# A minibinder against the transcriptional repressor NrdR

## The starting design

The starting design was a 71-residue minibinder that laid three helices against a largely helical surface of NrdR, a transcriptional repressor from *Xylella fastidiosa*. All structures described here were computed, and every effect on binding is a prediction drawn from them rather than a measurement.

Target sequence: MYCLFCQHTDTRVIDSRVSEDGATIRRRRECEACGERFSTLETIELKLPVIIKKDGGREAFDGRKLRTSFDRALQKRPVAEERIEMAMRAVIHRLRMAGEREVPSIVVGECVMAELRKLDHVGYVRFASVYRSFQDVADFREEIEKLESELLVSREQLPLLEAAMESMGHPSIDQGGKHGA

Starting binder sequence: SRVKRELQLVKELLEDLDEDTFEYFAEFYLDDASDKEIKKPFEKTKKIIEEGFKIFEKEYAIAEKEEKKNQ

Folding the sequences together gives this model.
Amino acid sequence: MYCLFCQHTDTRVIDSRVSEDGATIRRRRECEACGERFSTLETIELKLPVIIKKDGGREAFDGRKLRTSFDRALQKRPVAEERIEMAMRAVIHRLRMAGEREVPSIVVGECVMAELRKLDHVGYVRFASVYRSFQDVADFREEIEKLESELLVSREQLPLLEAAMESMGHPSIDQGGKHGA
Amino acid sequence: SRVKRELQLVKELLEDLDEDTFEYFAEFYLDDASDKEIKKPFEKTKKIIEEGFKIFEKEYAIAEKEEKKNQ
């Protein structure tokens, strides 16, 4: 790593700290020529798939476009920044673990929709109204009823299940999203 | 109640229904480049949601009537 100040080609690491998630290493460096100190960040570089558009066009995965999708879907919604970041990491993780070199944009949309469903139902329906292309009011009504039936079951039963699982020392387990749509 | 939550969800959806956001999702995820005119699909979707809102309003009014009757 070059020295930012005198352009000497070698700097030595004098301290390293790993982030809590283990994905970033912050390093403190010192130039052996001029003695100046500076910090660098080291992150994991994994290949993300190329996105195949409906017209056959190919596009590199762009995390900014992914973030904009969540921001627009969740505009004016009471969803904490941390939850949005976790959802974005979940989408990226699924795409990496699938191991495909190329992924249709519609598949990325399915991943986003699955995460939005966990975050906020209004945000989910904003996105789904485009993605699913409701044909009539019956289609729309069915989707709303499904969402709110799932919420009711979750709210009434989840605390009881979590309490039972905690008393047994087991983590909560759900397999519903194993291979997604 | 579930009917109240359904009604509230659709109300909040309608209040912030936005053609620009609809267009962004269509362009990015569906890649429907042949349809520069996003307005017609947006208006169809909006009408469906508006009709759905009216249905949930009626169901909520019925549920409120039944709840008060049981008090």

The binder's first helix placed Leu13 against target Val125, Arg126 and Phe140, while its Glu12 and Asp16 paired with a basic patch formed by target Lys76, Arg77 and Arg126. The second helix presented Tyr24, Phe25 and Tyr29 to the surface around target Ser69, and ended near target Lys53 and Lys54. The third helix covered the target segment from Phe134 to Glu145, mainly through binder Ile48, Ile49, Ile55 and Phe56.

Each trial introduced mutations into the template, meaning the best design up to that point, and was judged against it.

## The first and second helices

The first trial put glutamine in place of binder Leu13, and predicted binding strength was far lower than for the template. Leucine had rested against target Val125, Arg126 and Phe140, whereas the variant could not be placed reliably on the target. A polar amide was probably a poor match for this largely nonpolar patch.

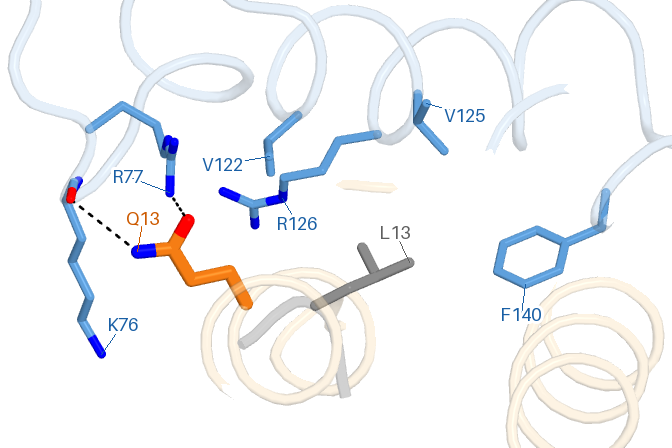
Glutamine (orange) in place of binder Leu13 (gray), with target residues including Val125, Arg126 and Phe140 in blue. Here and below, any dashes link polar atoms that lie close in one sampled model; the discussion ignores those that don't recur across predictions.

If tested, glutamate in place of binder Phe28 would be expected to come out slightly ahead of the template. Glutamate preserved the backbone hydrogen bond to target Lys53 and the packing against target Lys65, and added salt bridges to both lysines. These attractions plausibly outweighed repulsion from nearby target Glu59. The mutation was carried forward.

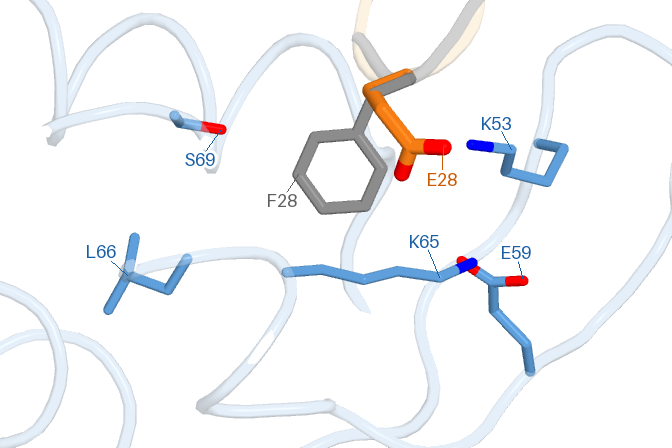
Glutamate in place of binder Phe28, with target Lys53, Glu59 and Lys65.

## The third helix and its surroundings

With tyrosine in place of both Ala26 and Phe56 of the binder, recognition of the target was predicted to improve slightly. Tyr26 packed against target Val130, which alanine had only grazed, while Tyr56 retained the contacts with target Arg141 and Ile144. Fuller coverage of the valine may have helped, but neither mutation was examined alone. Both entered the template.

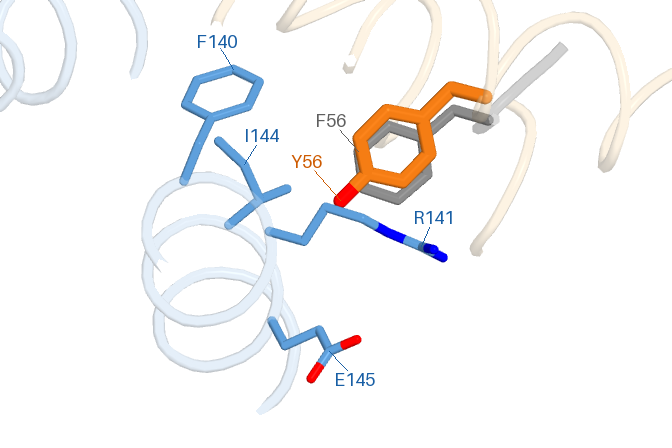
Tyrosine in place of binder Phe56, with target Arg141 and Ile144.

For tyrosine in place of binder Thr45, the computed effect on affinity was detrimental. Either side chain lay against target Ser129, so the bulky ring found no new partner, and contacts elsewhere were both gained and lost. These changes did not clearly explain the decline, and threonine stayed.

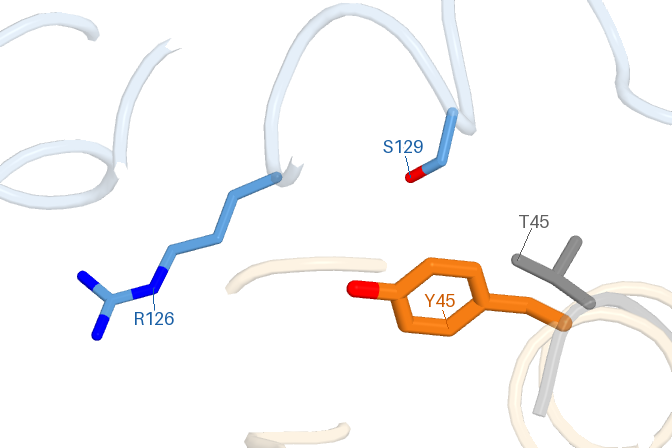
Tyrosine in place of binder Thr45, with target Arg126 and Ser129.

With asparagine in place of binder Ile49 and tyrosine in place of Ile55, modelled binding strength was far below that of the template. Asn49 still met target Phe140, but offered its ring a polar amide. Tyr55 gained a hydrogen bond to target Arg141 and lost contact with target Val137, while binder Glu59 lost its salt bridge to that arginine. Poorer hydrophobic packing was a likely cause, although the two mutations could not be separated.

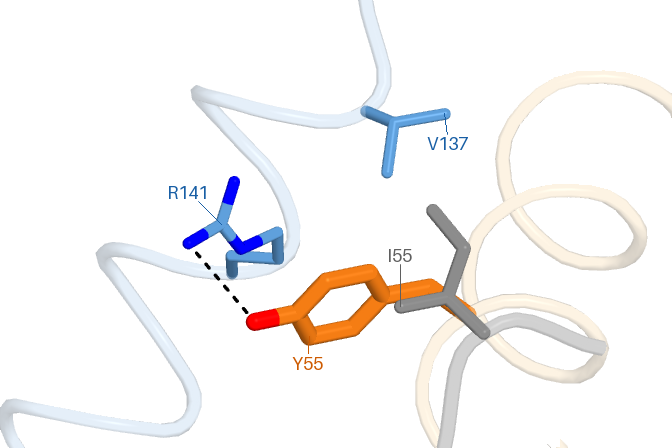
Tyrosine in place of binder Ile55, with target Val137 and Arg141.

Phenylalanine in place of binder Gly52 was expected to fall behind the template. Glycine had scarcely reached target Val137 and Phe140; the ring contacted both, together with target Arg141 and Ile144. Binder Ile55, however, lost its hold on the valine and arginine, suggesting that the added bulk displaced useful packing.

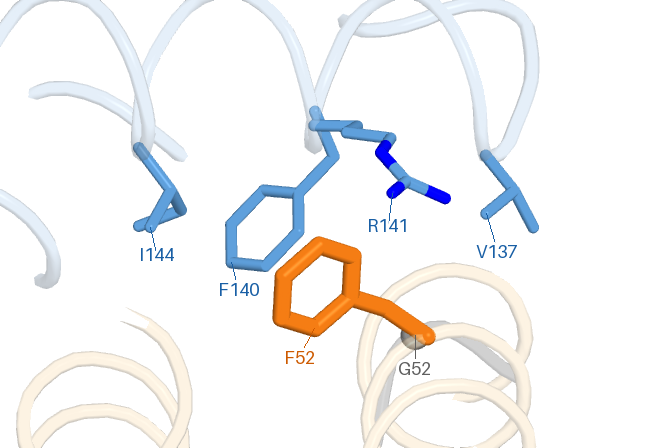
Phenylalanine in place of binder Gly52, with target Val137, Phe140, Arg141 and Ile144.

## The basic patch of the target

With glutamate in place of binder Asp20, recognition was predicted to continue essentially unaltered. Both acids only skimmed target Arg72, so the extra methylene group brought no firm local interaction in this model. The template was retained.

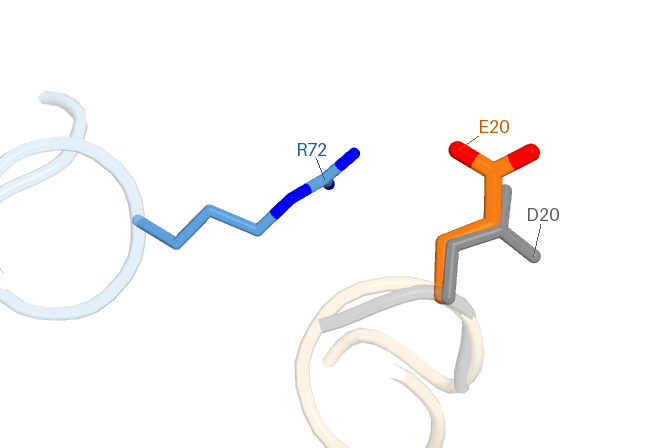
Glutamate in place of binder Asp20, with target Arg72.

For methionine in place of binder Glu12, no appreciable effect on affinity was expected. Methionine maintained the contact with target Val122 but gave up the salt bridge to target Arg77. Either that bridge contributed little, or new contacts from binder Arg2 and Arg5 compensated. The mutation was not adopted.

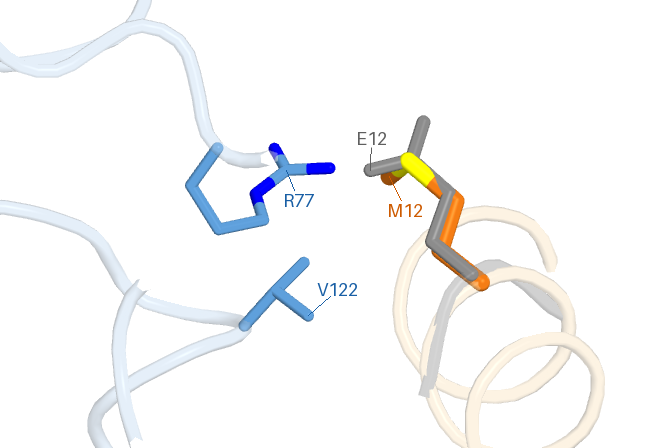
Methionine in place of binder Glu12, with target Arg77 and Val122.

Tyrosine in place of binder Asp16, combined with glutamine in place of Asp31, gave slightly lower predicted binding strength than the template. Tyr16 leaned against target Lys76 and Arg126, with which aspartate had formed salt bridges. Residue 31, previously in marginal contact with target Lys54, made a main-chain hydrogen bond with target Asp55. The lost charge pairing may have mattered, but its effect was not isolated.

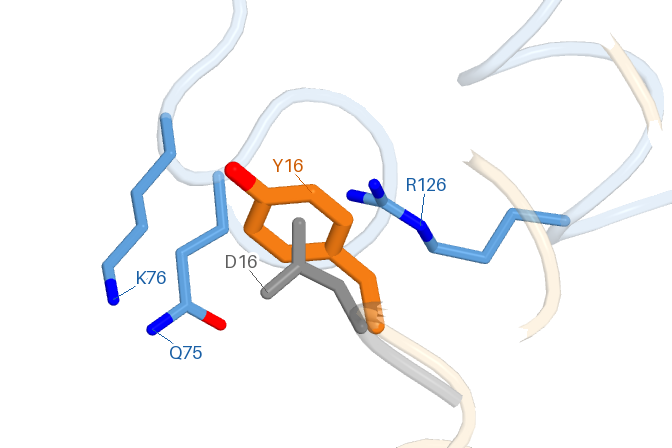
Tyrosine in place of binder Asp16, with target Gln75, Lys76 and Arg126.

## The aromatic face of the second helix

A variant with aspartate in place of binder Glu12 and phenylalanine in place of Tyr29 was expected to come out about level with the template. The shorter acid still reached target Arg77 and Val122. Phe29 kept the packing against target Ser69, Val108, Gly109 and Phe127, but lacked the hydrogen bonds to target Ser69 and Ser105. Neither mutation was kept.

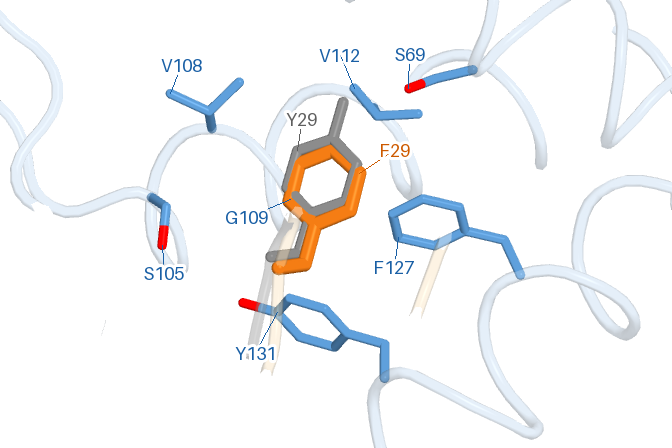
Phenylalanine in place of binder Tyr29 in the double mutant, with target Ser69, Ser105 and Phe127.

With phenylalanine in place of binder Tyr29 as the only mutation, recognition was predicted to deteriorate slightly. Packing again survived, while the side-chain hydrogen bond to target Ser69 and the backbone one to target Ser105 disappeared. The hydroxyl therefore seemed to offer a modest benefit, small enough to be obscured in the preceding trial.

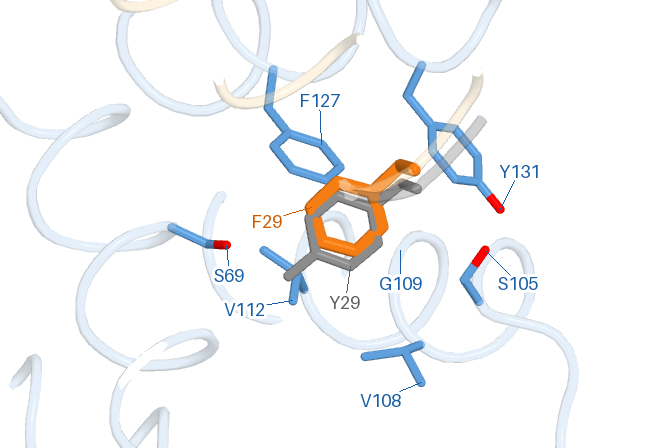
Phenylalanine alone in place of binder Tyr29, with target Ser69, Val108 and Phe127.

For aspartate in place of binder Phe25, the computed effect on affinity was strongly detrimental. The ring had nestled among target Ser69, Arg72, Ala73, Phe127 and Val130. In the variant the binder shifted, and aspartate instead formed a salt bridge with target Lys54 and touched target Tyr131. The original site probably could not accommodate a small, charged group that is costly to remove from water.

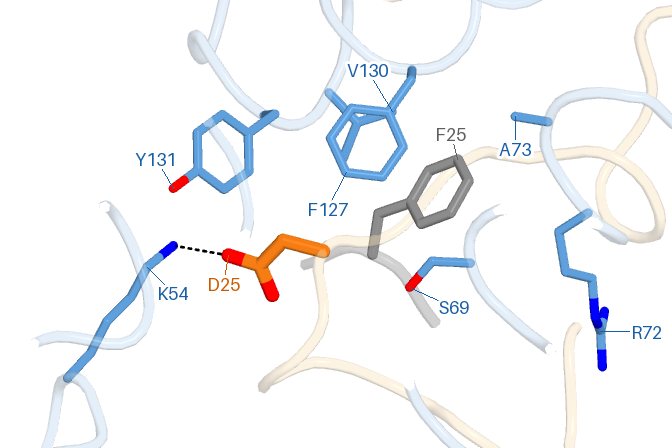
Aspartate in place of binder Phe25, with target Lys54, Phe127, Val130 and Tyr131.

With lysine in place of binder Leu30, modelled binding strength seemed level with the template. Packing against target Val130 was exchanged for a hydrogen bond to target Ser133, suggesting a position open enough to accept either chemistry. Leucine remained.

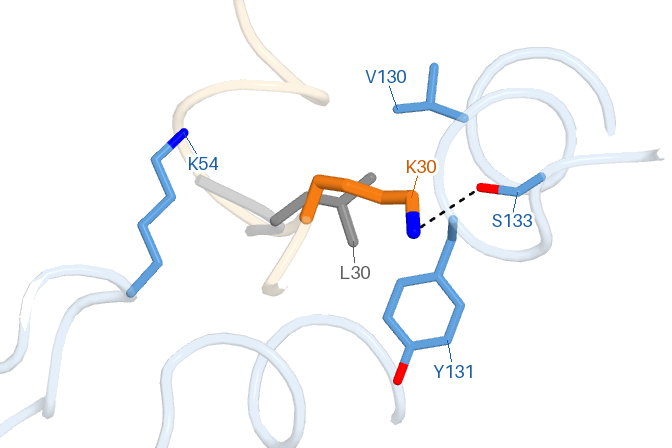
Lysine in place of binder Leu30, with target Val130 and Ser133.

## The second helix and its flanking loops

If tested, tyrosine in place of binder Leu17 would be expected to finish slightly ahead of the template. Leucine had made no consistent contact with the target from this loop, whereas tyrosine packed against target Ser129 and formed a hydrogen bond with it. The greater reach of the ring plausibly extended the interface. This variant became the template.

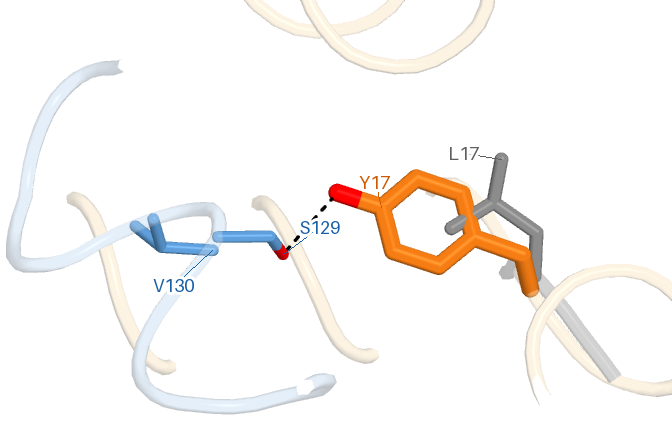
Tyrosine in place of binder Leu17, with target Ser129 and Val130.

With methionine in place of binder Phe25 and glutamate in place of Ile49, recognition was predicted to deteriorate. Met25 retained the ring's partners apart from target Arg72, and Glu49 set a charge against target Phe140, where isoleucine had packed. Binder Tyr17 also parted from target Ser129. The missing ring, the misplaced charge or both could have been responsible.

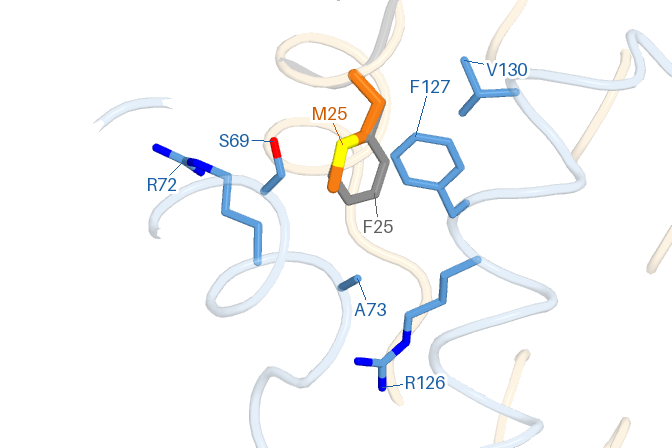
Methionine in place of binder Phe25, with target Arg72, Ala73, Phe127 and Val130.

Glutamate in place of binder Asp20, now made in the Tyr17 template, had no appreciable computed effect on affinity. This time the glancing contact with target Arg72 became a salt bridge, but binder Glu28 lost its bridge to target Lys65. The changes may have cancelled, and aspartate stayed.

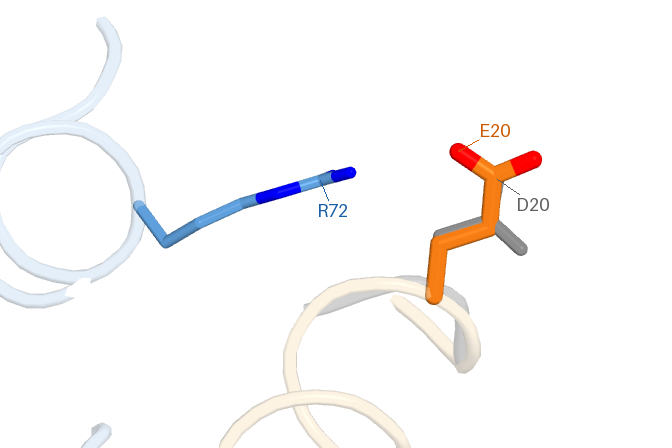
Glutamate in place of binder Asp20, shown beside target Arg72.

With phenylalanine in place of binder Tyr17, predicted binding strength was comparable to the template's. The hydrogen bond to target Ser129 vanished while the packing persisted, implying that the ring mattered more than its hydroxyl. The template kept tyrosine.

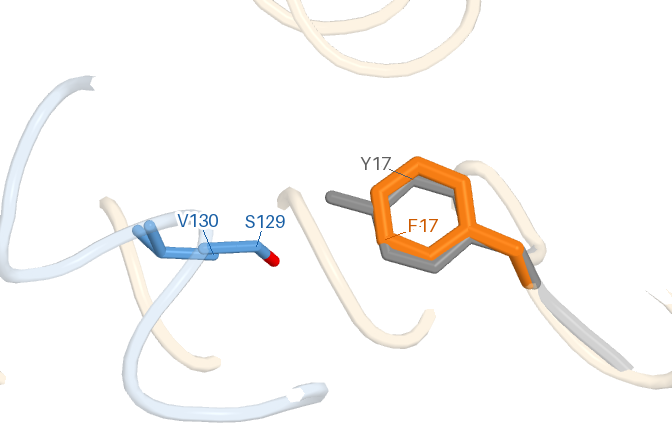
Phenylalanine in place of binder Tyr17, with target Ser129 and Val130.

Phenylalanine in place of binder Tyr17, together with glycine in place of Asp31, was expected to come out roughly even with the template. Phe17 again lay against target Ser129 without a hydrogen bond, and glycine only brushed target Lys54, against which aspartate had rested. The side chain at 31 thus appeared dispensable, though neither mutation was carried forward.

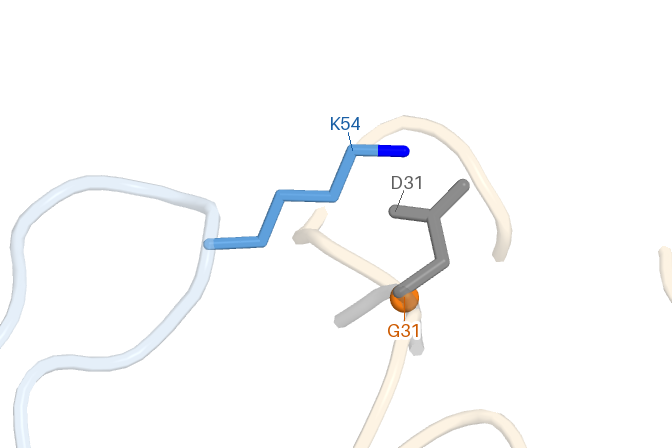
Glycine in place of binder Asp31, with target Lys54.

With arginine in place of binder Glu27, recognition was predicted to improve slightly. Residue 27 lost its backbone hydrogen bond to target Lys53 and now hardly reached it, while binder Asp32 came into contact with that lysine. The contacts gave no clear reason for the gain. The mutation was retained.

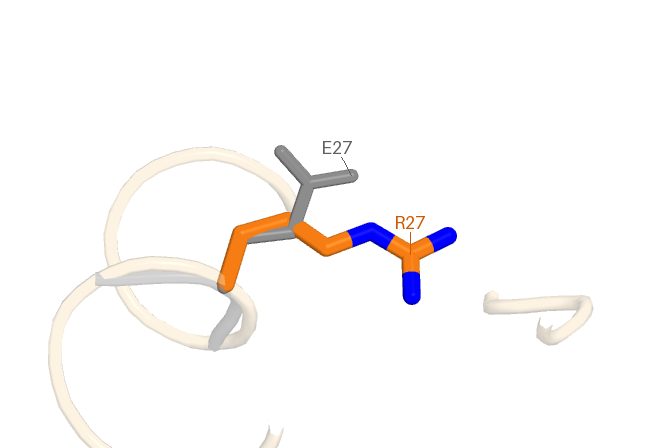
Arginine in place of binder Glu27, with no target residue near enough to be drawn.

## The interface as a whole

The best design overall carried tyrosine in place of Leu17, Ala26 and Phe56, arginine in place of Glu27 and glutamate in place of Phe28. Although each accepted step was slight, this design was predicted to bind far better than the starting one, and its interface was modelled with confidence.

Final binder sequence: SRVKRELQLVKELLEDYDEDTFEYFYREYLDDASDKEIKKPFEKTKKIIEEGFKIYEKEYAIAEKEEKKNQ

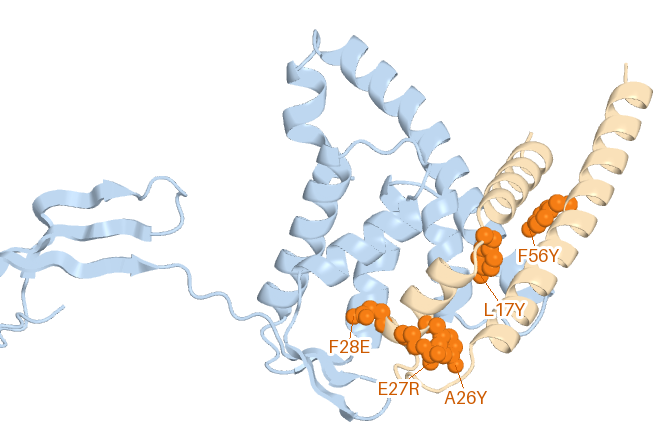
The final complex, with the target in pale blue, the binder in pale orange and side chains that differ from the start as orange spheres.

The predictions favored a binder built around hydrophobic anchors: leucine at 13 against target Val125 and Phe140, and phenylalanine at 25 against target Ala73, Phe127 and Val130. Tyrosine was mildly preferred at binder position 29, where it could both pack and hydrogen bond to target Ser69. Isoleucines at binder positions 49 and 55 also seemed worth preserving, although that evidence came only from paired mutations.

Around these anchors, the predictions favored an aromatic ring at binder position 17 beside target Ser129, an acid at 28 between target Lys53 and Lys65, and, for unclear reasons, arginine at 27. Support for binder Asp16, Tyr26 and Tyr56 rested on double mutants, while positions 12, 20, 30 and 31 tolerated some variation. The changes to avoid were aromatic bulk at binder positions 45 and 52 and, above all, polar or charged side chains in place of the anchors at 13 and 25.